Target, the FF domain of Caenorhabditis elegans WW domain-containing protein ZK1098.1: RDKEKKEEDRKRDIAAFSHVLQSMEQITYKTTWAQAQRILYENPQFAERKDLHFMDKEDALTVFEDHIKQ

Starting antibody Fv: VH: EVQLVESGGGLVQPGGSLRLSCAASGFTIGRFLMNWVRQAPGKGLEWVGEIDPVDNGGTTHYAESVKGRFTISRDDSKNSLYLQMNSLKTEDTAVYYCARLPVHVGPGVSEDYLESPWGQGTTVTVSS VL: DIVMTQTPLSLSVTPGQPASISCKSSQSLLSWFGFSALNWVLQKPGQSPQRLIYEVSNRDSGVPDRFSGSGSGTDFTLKISRVEAEDVGVYYCMQNGSSPTFGQGTKLEIK

Structure prediction before any mutation:
């Protein structure tokens, strides 16, 4: 039960972060993860996404890498 | 000047309902994550719940102590936040504040996101 | 929920003397960006709460430099180098990296 809830939360965070990245024209296929973190850190829409600030770091990286392949 | 003003508090019996309002001025309420925080007499601060910005889908989250009984909503045309309180208990007696509780205020973020205004509070008394 | 534990809960200080308030969180407040979502909030007698310090150590506008915040991970401290009469009130640490939670509060009084 607790594992199922954590996995649901994880999937929700992944989808939400993917949606945030899709809205950001500044992030392109040339953007490094370090540059993306700075861009996100300074973005007011992301500033209000406290749920995403503490999502799994490896998940965040994976979502980013998948995003820039497009 | 940013300002938050709560209203709608009063005396209500256990099991009753009450609706609180929070009027914002000097900023657009739908741009920000908004919070309700309460303070029981002689006690500390307790977070009640939140509503996400319009751009983040307007999703609500609640403290376990009020989940299922309280509902947060927003009316962007009136620049106002609401707290609907149902099935009230004596332990819900408190001063209720609306507030912005910003998480991230790094360099490059507009200075208006640094602001953390609180209203003056409105008193809810639940007593038989 | 992240539990925030403050010590002491009450503090009586002679004017001009230092004060120190400890706050411990039940889990790390460090984000993957490297900031910690730890704030200090002051409620003066008869007033609404107001934020004093954000992201561990940043003073809000108008907050005197005798106030300083420090800490990392789960252990945080608010220090007042020289307490003045206007500093009386209840100090709360608060995390807002998840559903916000507050410490119990530390009541500061002048003796």

The site is largely helical. It includes the target's aromatic Phe17, Trp33, Tyr41 and Phe46, and a stretch running from Glu48 through Lys50 to His53 and Phe54. Residues are numbered sequentially along each chain, and antibody residues are labelled heavy-chain or light-chain. All structures and binding effects here are computed and would need confirming by experiment.

Problem: After mutating light-chain serine 31 to glutamate, how well does the antibody bind?

Solution: Probably less well than before. The serine rests against target His53 and Phe54, where a larger, charged side chain may fit poorly. The variant cannot be placed reliably on the target, so this remains an inference.

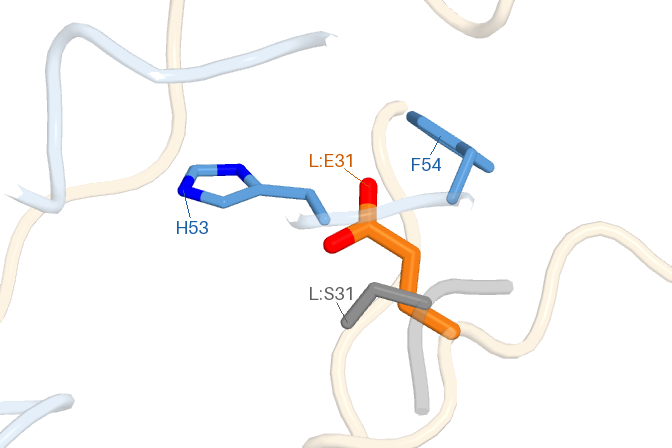
Light-chain serine 31 (gray) to glutamate (orange), with target His53 and Phe54 (blue). Throughout, dashed lines are the polar contacts of just the one model drawn; the description keeps to bonds found in a majority of the models.

Problem: Suppose light-chain phenylalanine 35 to tyrosine and glycine 97 to alanine are present. Would the antibody become a poorer binder?

Solution: No, a better one is predicted. The tyrosine adds a hydrogen bond to target His53, and both new side chains pack against target Phe54. Either mutation could be responsible, and both enter the parent sequence on which later variants build.

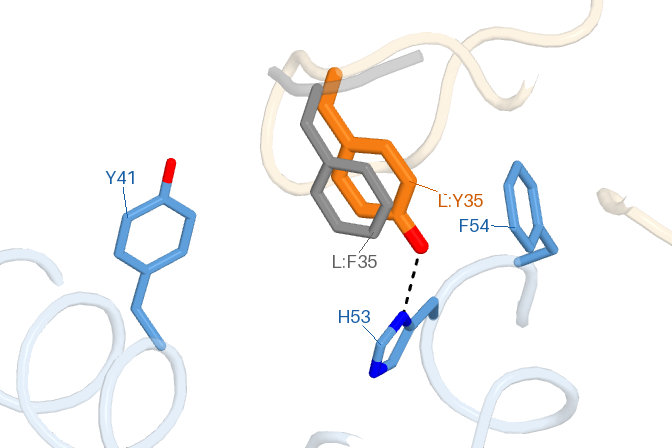
Light-chain phenylalanine 35 to tyrosine, with target Tyr41, His53 and Phe54.

Problem: If we mutate heavy-chain valine 103 to glutamine and light-chain tryptophan 32 to methionine, do we lose affinity?

Solution: Yes, predicted affinity falls. Glutamine gives up the valine's contact with target Lys50, and methionine no longer reaches target Phe17, Phe46 or Ala60 in the tryptophan's pocket. Both losses may contribute.

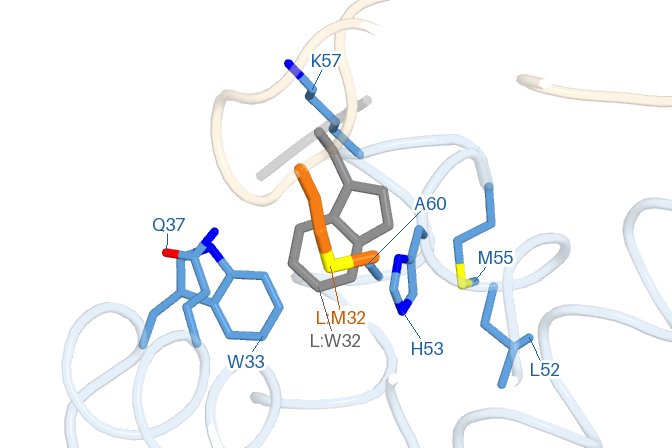
Light-chain tryptophan 32 to methionine, with target Trp33, Gln37 and His53.

Problem: After mutating heavy-chain glutamate 50 to tyrosine and valine 103 to aspartate, how well does the antibody bind?

Solution: Probably far less well. In the parent sequence, the glutamate forms a salt bridge with target Lys50 while the valine lies against the same lysine. Removing both its charged partner and a nonpolar neighbour is a plausible cause, though the variant yields no trustworthy bound structure.

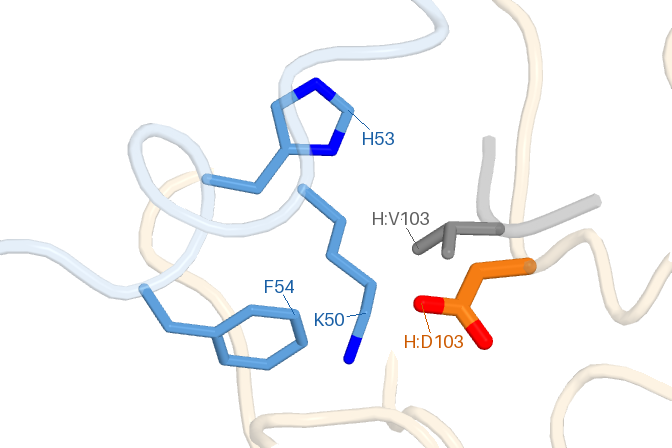
Heavy-chain valine 103 to aspartate, with target Lys50, His53 and Phe54.

Problem: Suppose we change light-chain tryptophan 32 to phenylalanine. Would this make a poorer binder?

Solution: Yes, a poorer one is expected. Phenylalanine still touches target Gln37, His53, Met55 and Lys57, but loses Phe17, Trp33, Phe46 and Ala60. Its single ring seems too small for the pocket and has no NH to donate to the target backbone.

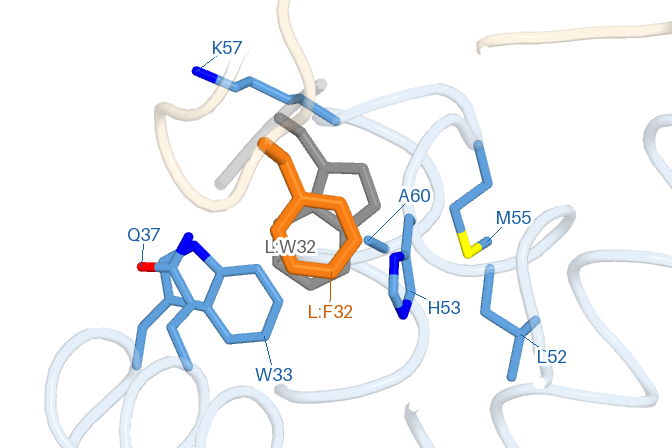
Light-chain tryptophan 32 to phenylalanine, with target Trp33, Leu52 and His53.

Problem: If we mutate heavy-chain glycine 106 to proline, do we lose affinity?

Solution: No, a large gain is predicted. The glycine's backbone hydrogen bond with target Tyr41 gives way to proline packing against target Glu42 and Ala47, and heavy-chain Asn56 gains a hydrogen bond to target Asp51. Proline may also stiffen the loop in a useful shape. It joins the parent sequence.

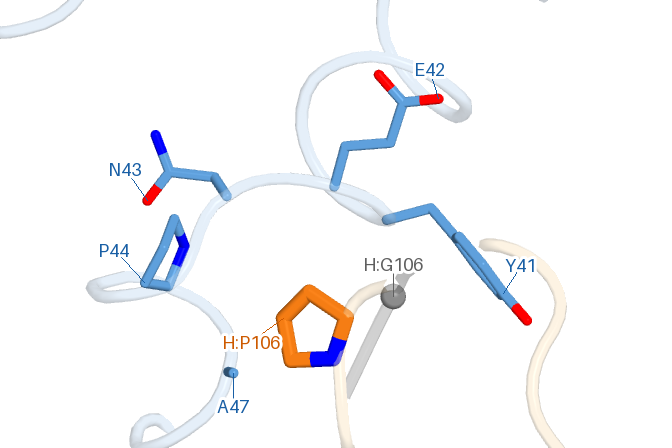
Heavy-chain glycine 106 to proline, with target Tyr41, Glu42 and Ala47.

Problem: After mutating heavy-chain leucine 101 to phenylalanine and tyrosine 113 to methionine, how well does the antibody bind?

Solution: Probably about as well as before. Neither side chain at 101 makes lasting contact with the target, and methionine takes over the tyrosine's packing against target Pro44. The parent sequence stays unchanged.

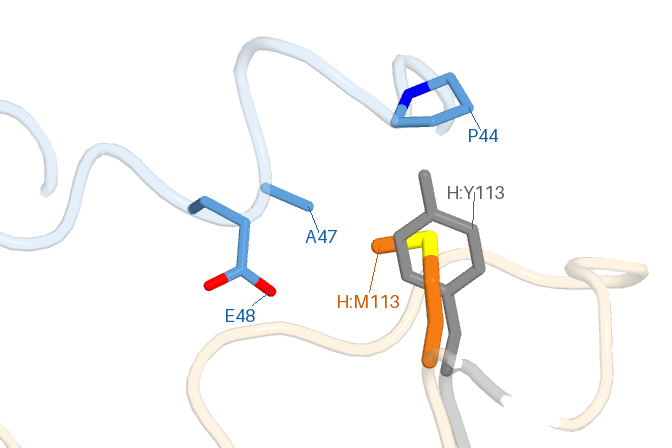
Heavy-chain tyrosine 113 to methionine, with target Pro44, Ala47 and Glu48.

Problem: Suppose heavy-chain histidine 104 to tryptophan is present. Would the antibody become a poorer binder?

Solution: Yes, a much poorer one, by prediction. Tryptophan keeps contact with target Tyr41 and Ala47 and adds His53, but the histidine's hydrogen bond to the Tyr41 backbone disappears. Heavy-chain Asn56 also loses its hydrogen bonds, suggesting that the bulkier ring disturbs the wider fit.

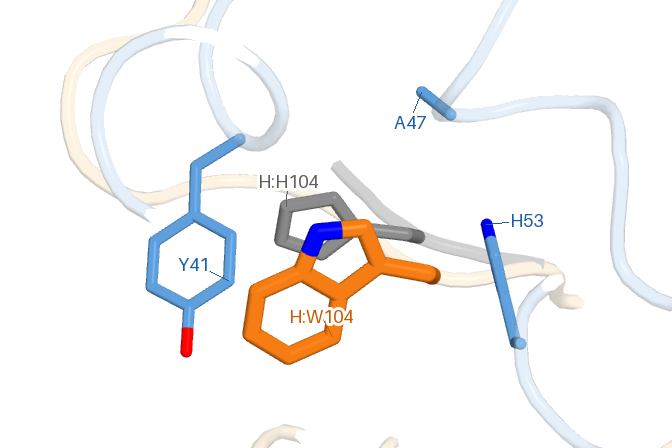
Heavy-chain histidine 104 to tryptophan, with target Tyr41, Ala47 and His53.

Problem: If we mutate light-chain leucine 29 to tyrosine and tyrosine 35 to tryptophan, do we lose affinity?

Solution: Yes, computed affinity falls sharply. Position 29 only grazes target Phe54 either way. At 35, tryptophan reaches target Tyr41 but gives up the His53 hydrogen bond and Phe54 packing, making it the likelier, though unproven, cause.

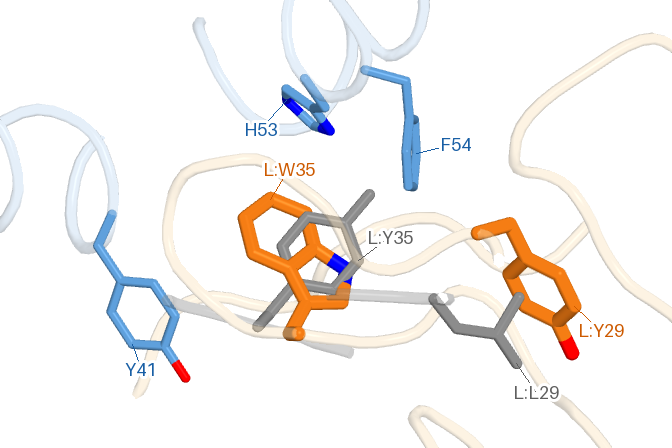
Light-chain leucine 29 to tyrosine and tyrosine 35 to tryptophan, with target Tyr41, His53 and Phe54.

Problem: After mutating light-chain tyrosine 35 to phenylalanine and asparagine 96 to leucine, how well does the antibody bind?

Solution: Probably less well. Phenylalanine preserves the ring's packing but cannot hydrogen-bond to target His53, while leucine drops the asparagine's hydrogen bond to target Lys50. This variant cannot separate the two effects.

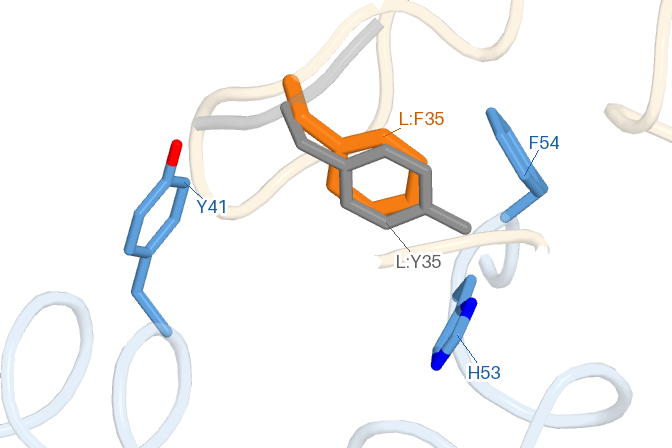
Light-chain tyrosine 35 to phenylalanine, with target Tyr41, His53 and Phe54.

Problem: Suppose we change light-chain tryptophan 32 to tyrosine and alanine 97 to methionine. Would this make a poorer binder?

Solution: Yes, a far poorer one is predicted. Tyrosine still hydrogen-bonds to the target's Leu52 backbone but misses Phe17, Leu40 and Phe46. Methionine touches target Phe54 as alanine does, although its bulk may add to the cost.

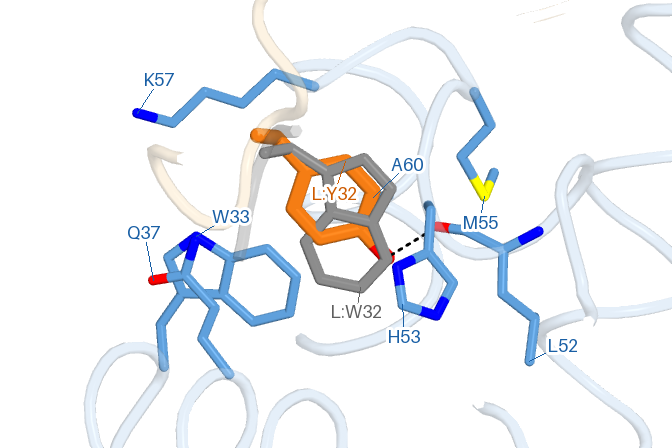
Light-chain tryptophan 32 to tyrosine, with target Trp33, Gln37 and Leu52.

Problem: If we mutate light-chain tryptophan 32 to glutamine, do we lose affinity?

Solution: Yes, modelled affinity falls. Glutamine maintains hydrogen bonds with target Gln37, Leu52 and His53, yet packs against His53 alone. Polar contacts apparently cannot replace the large ring's hydrophobic packing.

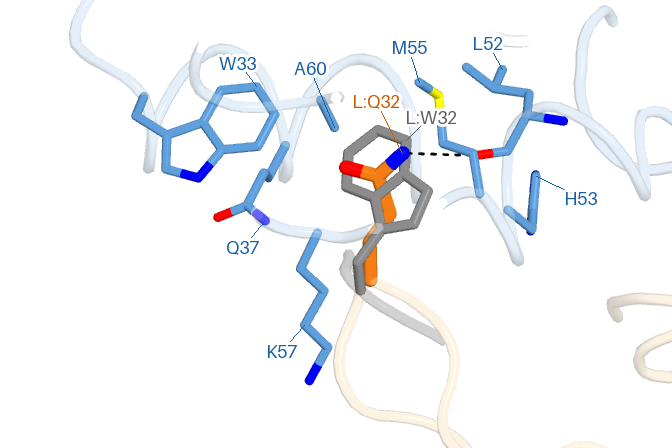
Light-chain tryptophan 32 to glutamine, with target Gln37, Leu52 and His53.

Problem: After mutating heavy-chain tyrosine 113 to isoleucine, how well does the antibody bind?

Solution: Probably about as well as before. Isoleucine loses touch with target Pro44, which suggests that this contact is dispensable. The mutation is not carried forward.

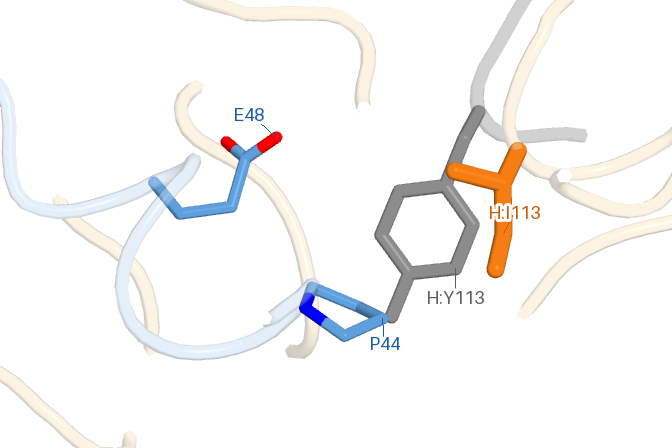
Heavy-chain tyrosine 113 to isoleucine, with target Pro44 and Glu48.

Problem: Suppose light-chain glutamate 55 to valine is present. Would the antibody become a poorer binder?

Solution: Yes, a much poorer one is expected. The glutamate only brushes target Tyr41 and valine makes no stable contact, so direct contacts do not explain the drop. Light-chain Trp32 and Phe33 lose packing against target Leu40 and Gln37 respectively, hinting at an indirect effect.

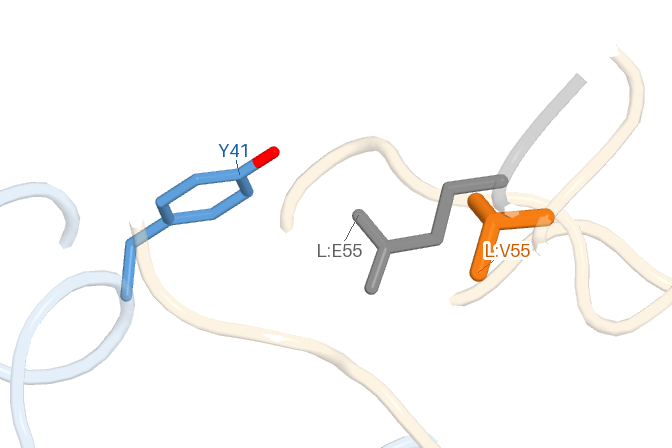
Light-chain glutamate 55 to valine, with target Tyr41.

Problem: If we mutate light-chain leucine 30 to isoleucine and tyrosine 35 to threonine, do we lose affinity?

Solution: Yes, predicted affinity falls. Position 30 stays at the fringe of target Phe54. Threonine touches target Tyr41 but seems too short to engage His53 and Phe54 as tyrosine does, which may account for the loss.

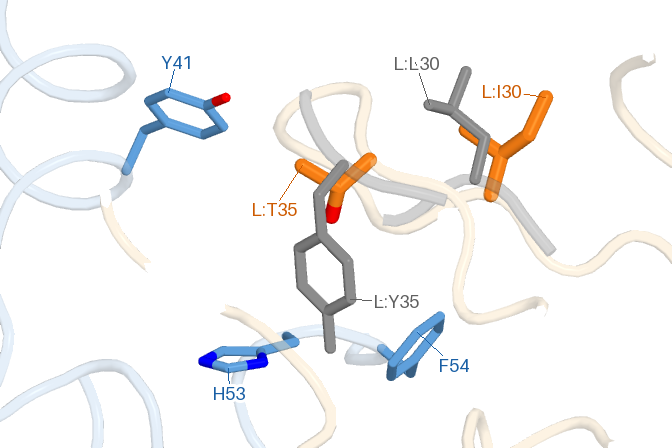
Light-chain leucine 30 to isoleucine and tyrosine 35 to threonine, with target Tyr41, His53 and Phe54.

Problem: After mutating heavy-chain tyrosine 113 to methionine and light-chain proline 100 to threonine, how well does the antibody bind?

Solution: Probably better than before. Methionine keeps the contact with target Pro44, and threonine, like proline, hardly meets target Lys50. The hydrogen bonds around that lysine shift, however, to the backbones of light-chain Asn96 and Ser99. Since the methionine appears in an earlier neutral pair, removing proline may be what helps, but neither mutation is tested alone. Both enter the parent sequence.

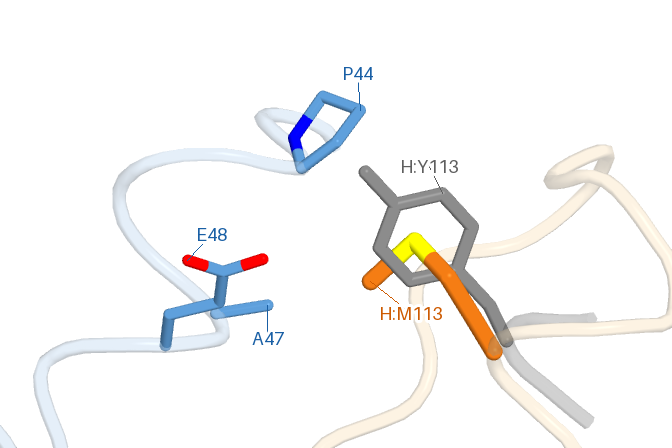
Heavy-chain tyrosine 113 to methionine, with target Pro44, Ala47 and Glu48.

Problem: Suppose we change light-chain asparagine 96 to leucine. Would this make a poorer binder?

Solution: No, it is predicted to be about as good. This position now hydrogen-bonds to target Lys50 through its backbone, which leucine also does. The parent sequence keeps asparagine.

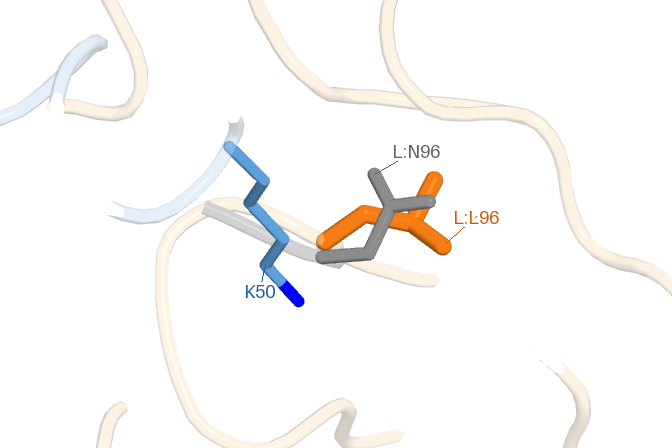
Light-chain asparagine 96 to leucine, with target Lys50.

The best design overall, predicted to bind far better than the start, is: VH: EVQLVESGGGLVQPGGSLRLSCAASGFTIGRFLMNWVRQAPGKGLEWVGEIDPVDNGGTTHYAESVKGRFTISRDDSKNSLYLQMNSLKTEDTAVYYCARLPVHVPPGVSEDMLESPWGQGTTVTVSS VL: DIVMTQTPLSLSVTPGQPASISCKSSQSLLSWFGYSALNWVLQKPGQSPQRLIYEVSNRDSGVPDRFSGSGSGTDFTLKISRVEAEDVGVYYCMQNASSTTFGQGTKLEIK

It carries heavy-chain Pro106 and Met113, together with light-chain Tyr35, Ala97 and Thr100.

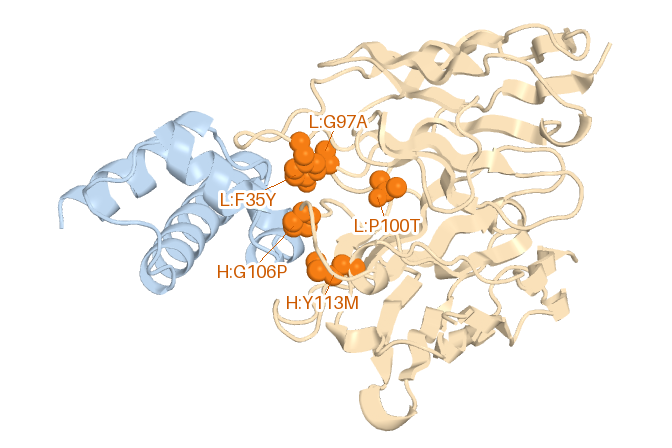
The final complex, with the target pale blue, the antibody pale orange and side chains that differ from the start as orange spheres.

Against this target, the predictions favor tryptophan at light-chain 32, filling the pocket lined by target Phe17, Trp33, Leu40 and Phe46 while hydrogen-bonding to the backbone. At light-chain 35 they favor tyrosine, whose ring and hydroxyl suit target His53 and Phe54, accompanied by a small alanine at light-chain 97. Around target Tyr41, Glu42 and Ala47, they favor a compact hydrogen-bonding histidine at heavy-chain 104 and a rigid proline at heavy-chain 106. Target Lys50 appears best served by acidic heavy-chain Glu50, nonpolar heavy-chain Val103 and light-chain backbone hydrogen bonds.

Heavy-chain 113 and, in the final setting, light-chain 96 tolerate the changes tried. The predictions argue against shrinking light-chain Trp32, enlarging heavy-chain His104 to tryptophan, placing glutamate at light-chain 31, or swapping light-chain Glu55 for valine despite its scant contact with the target.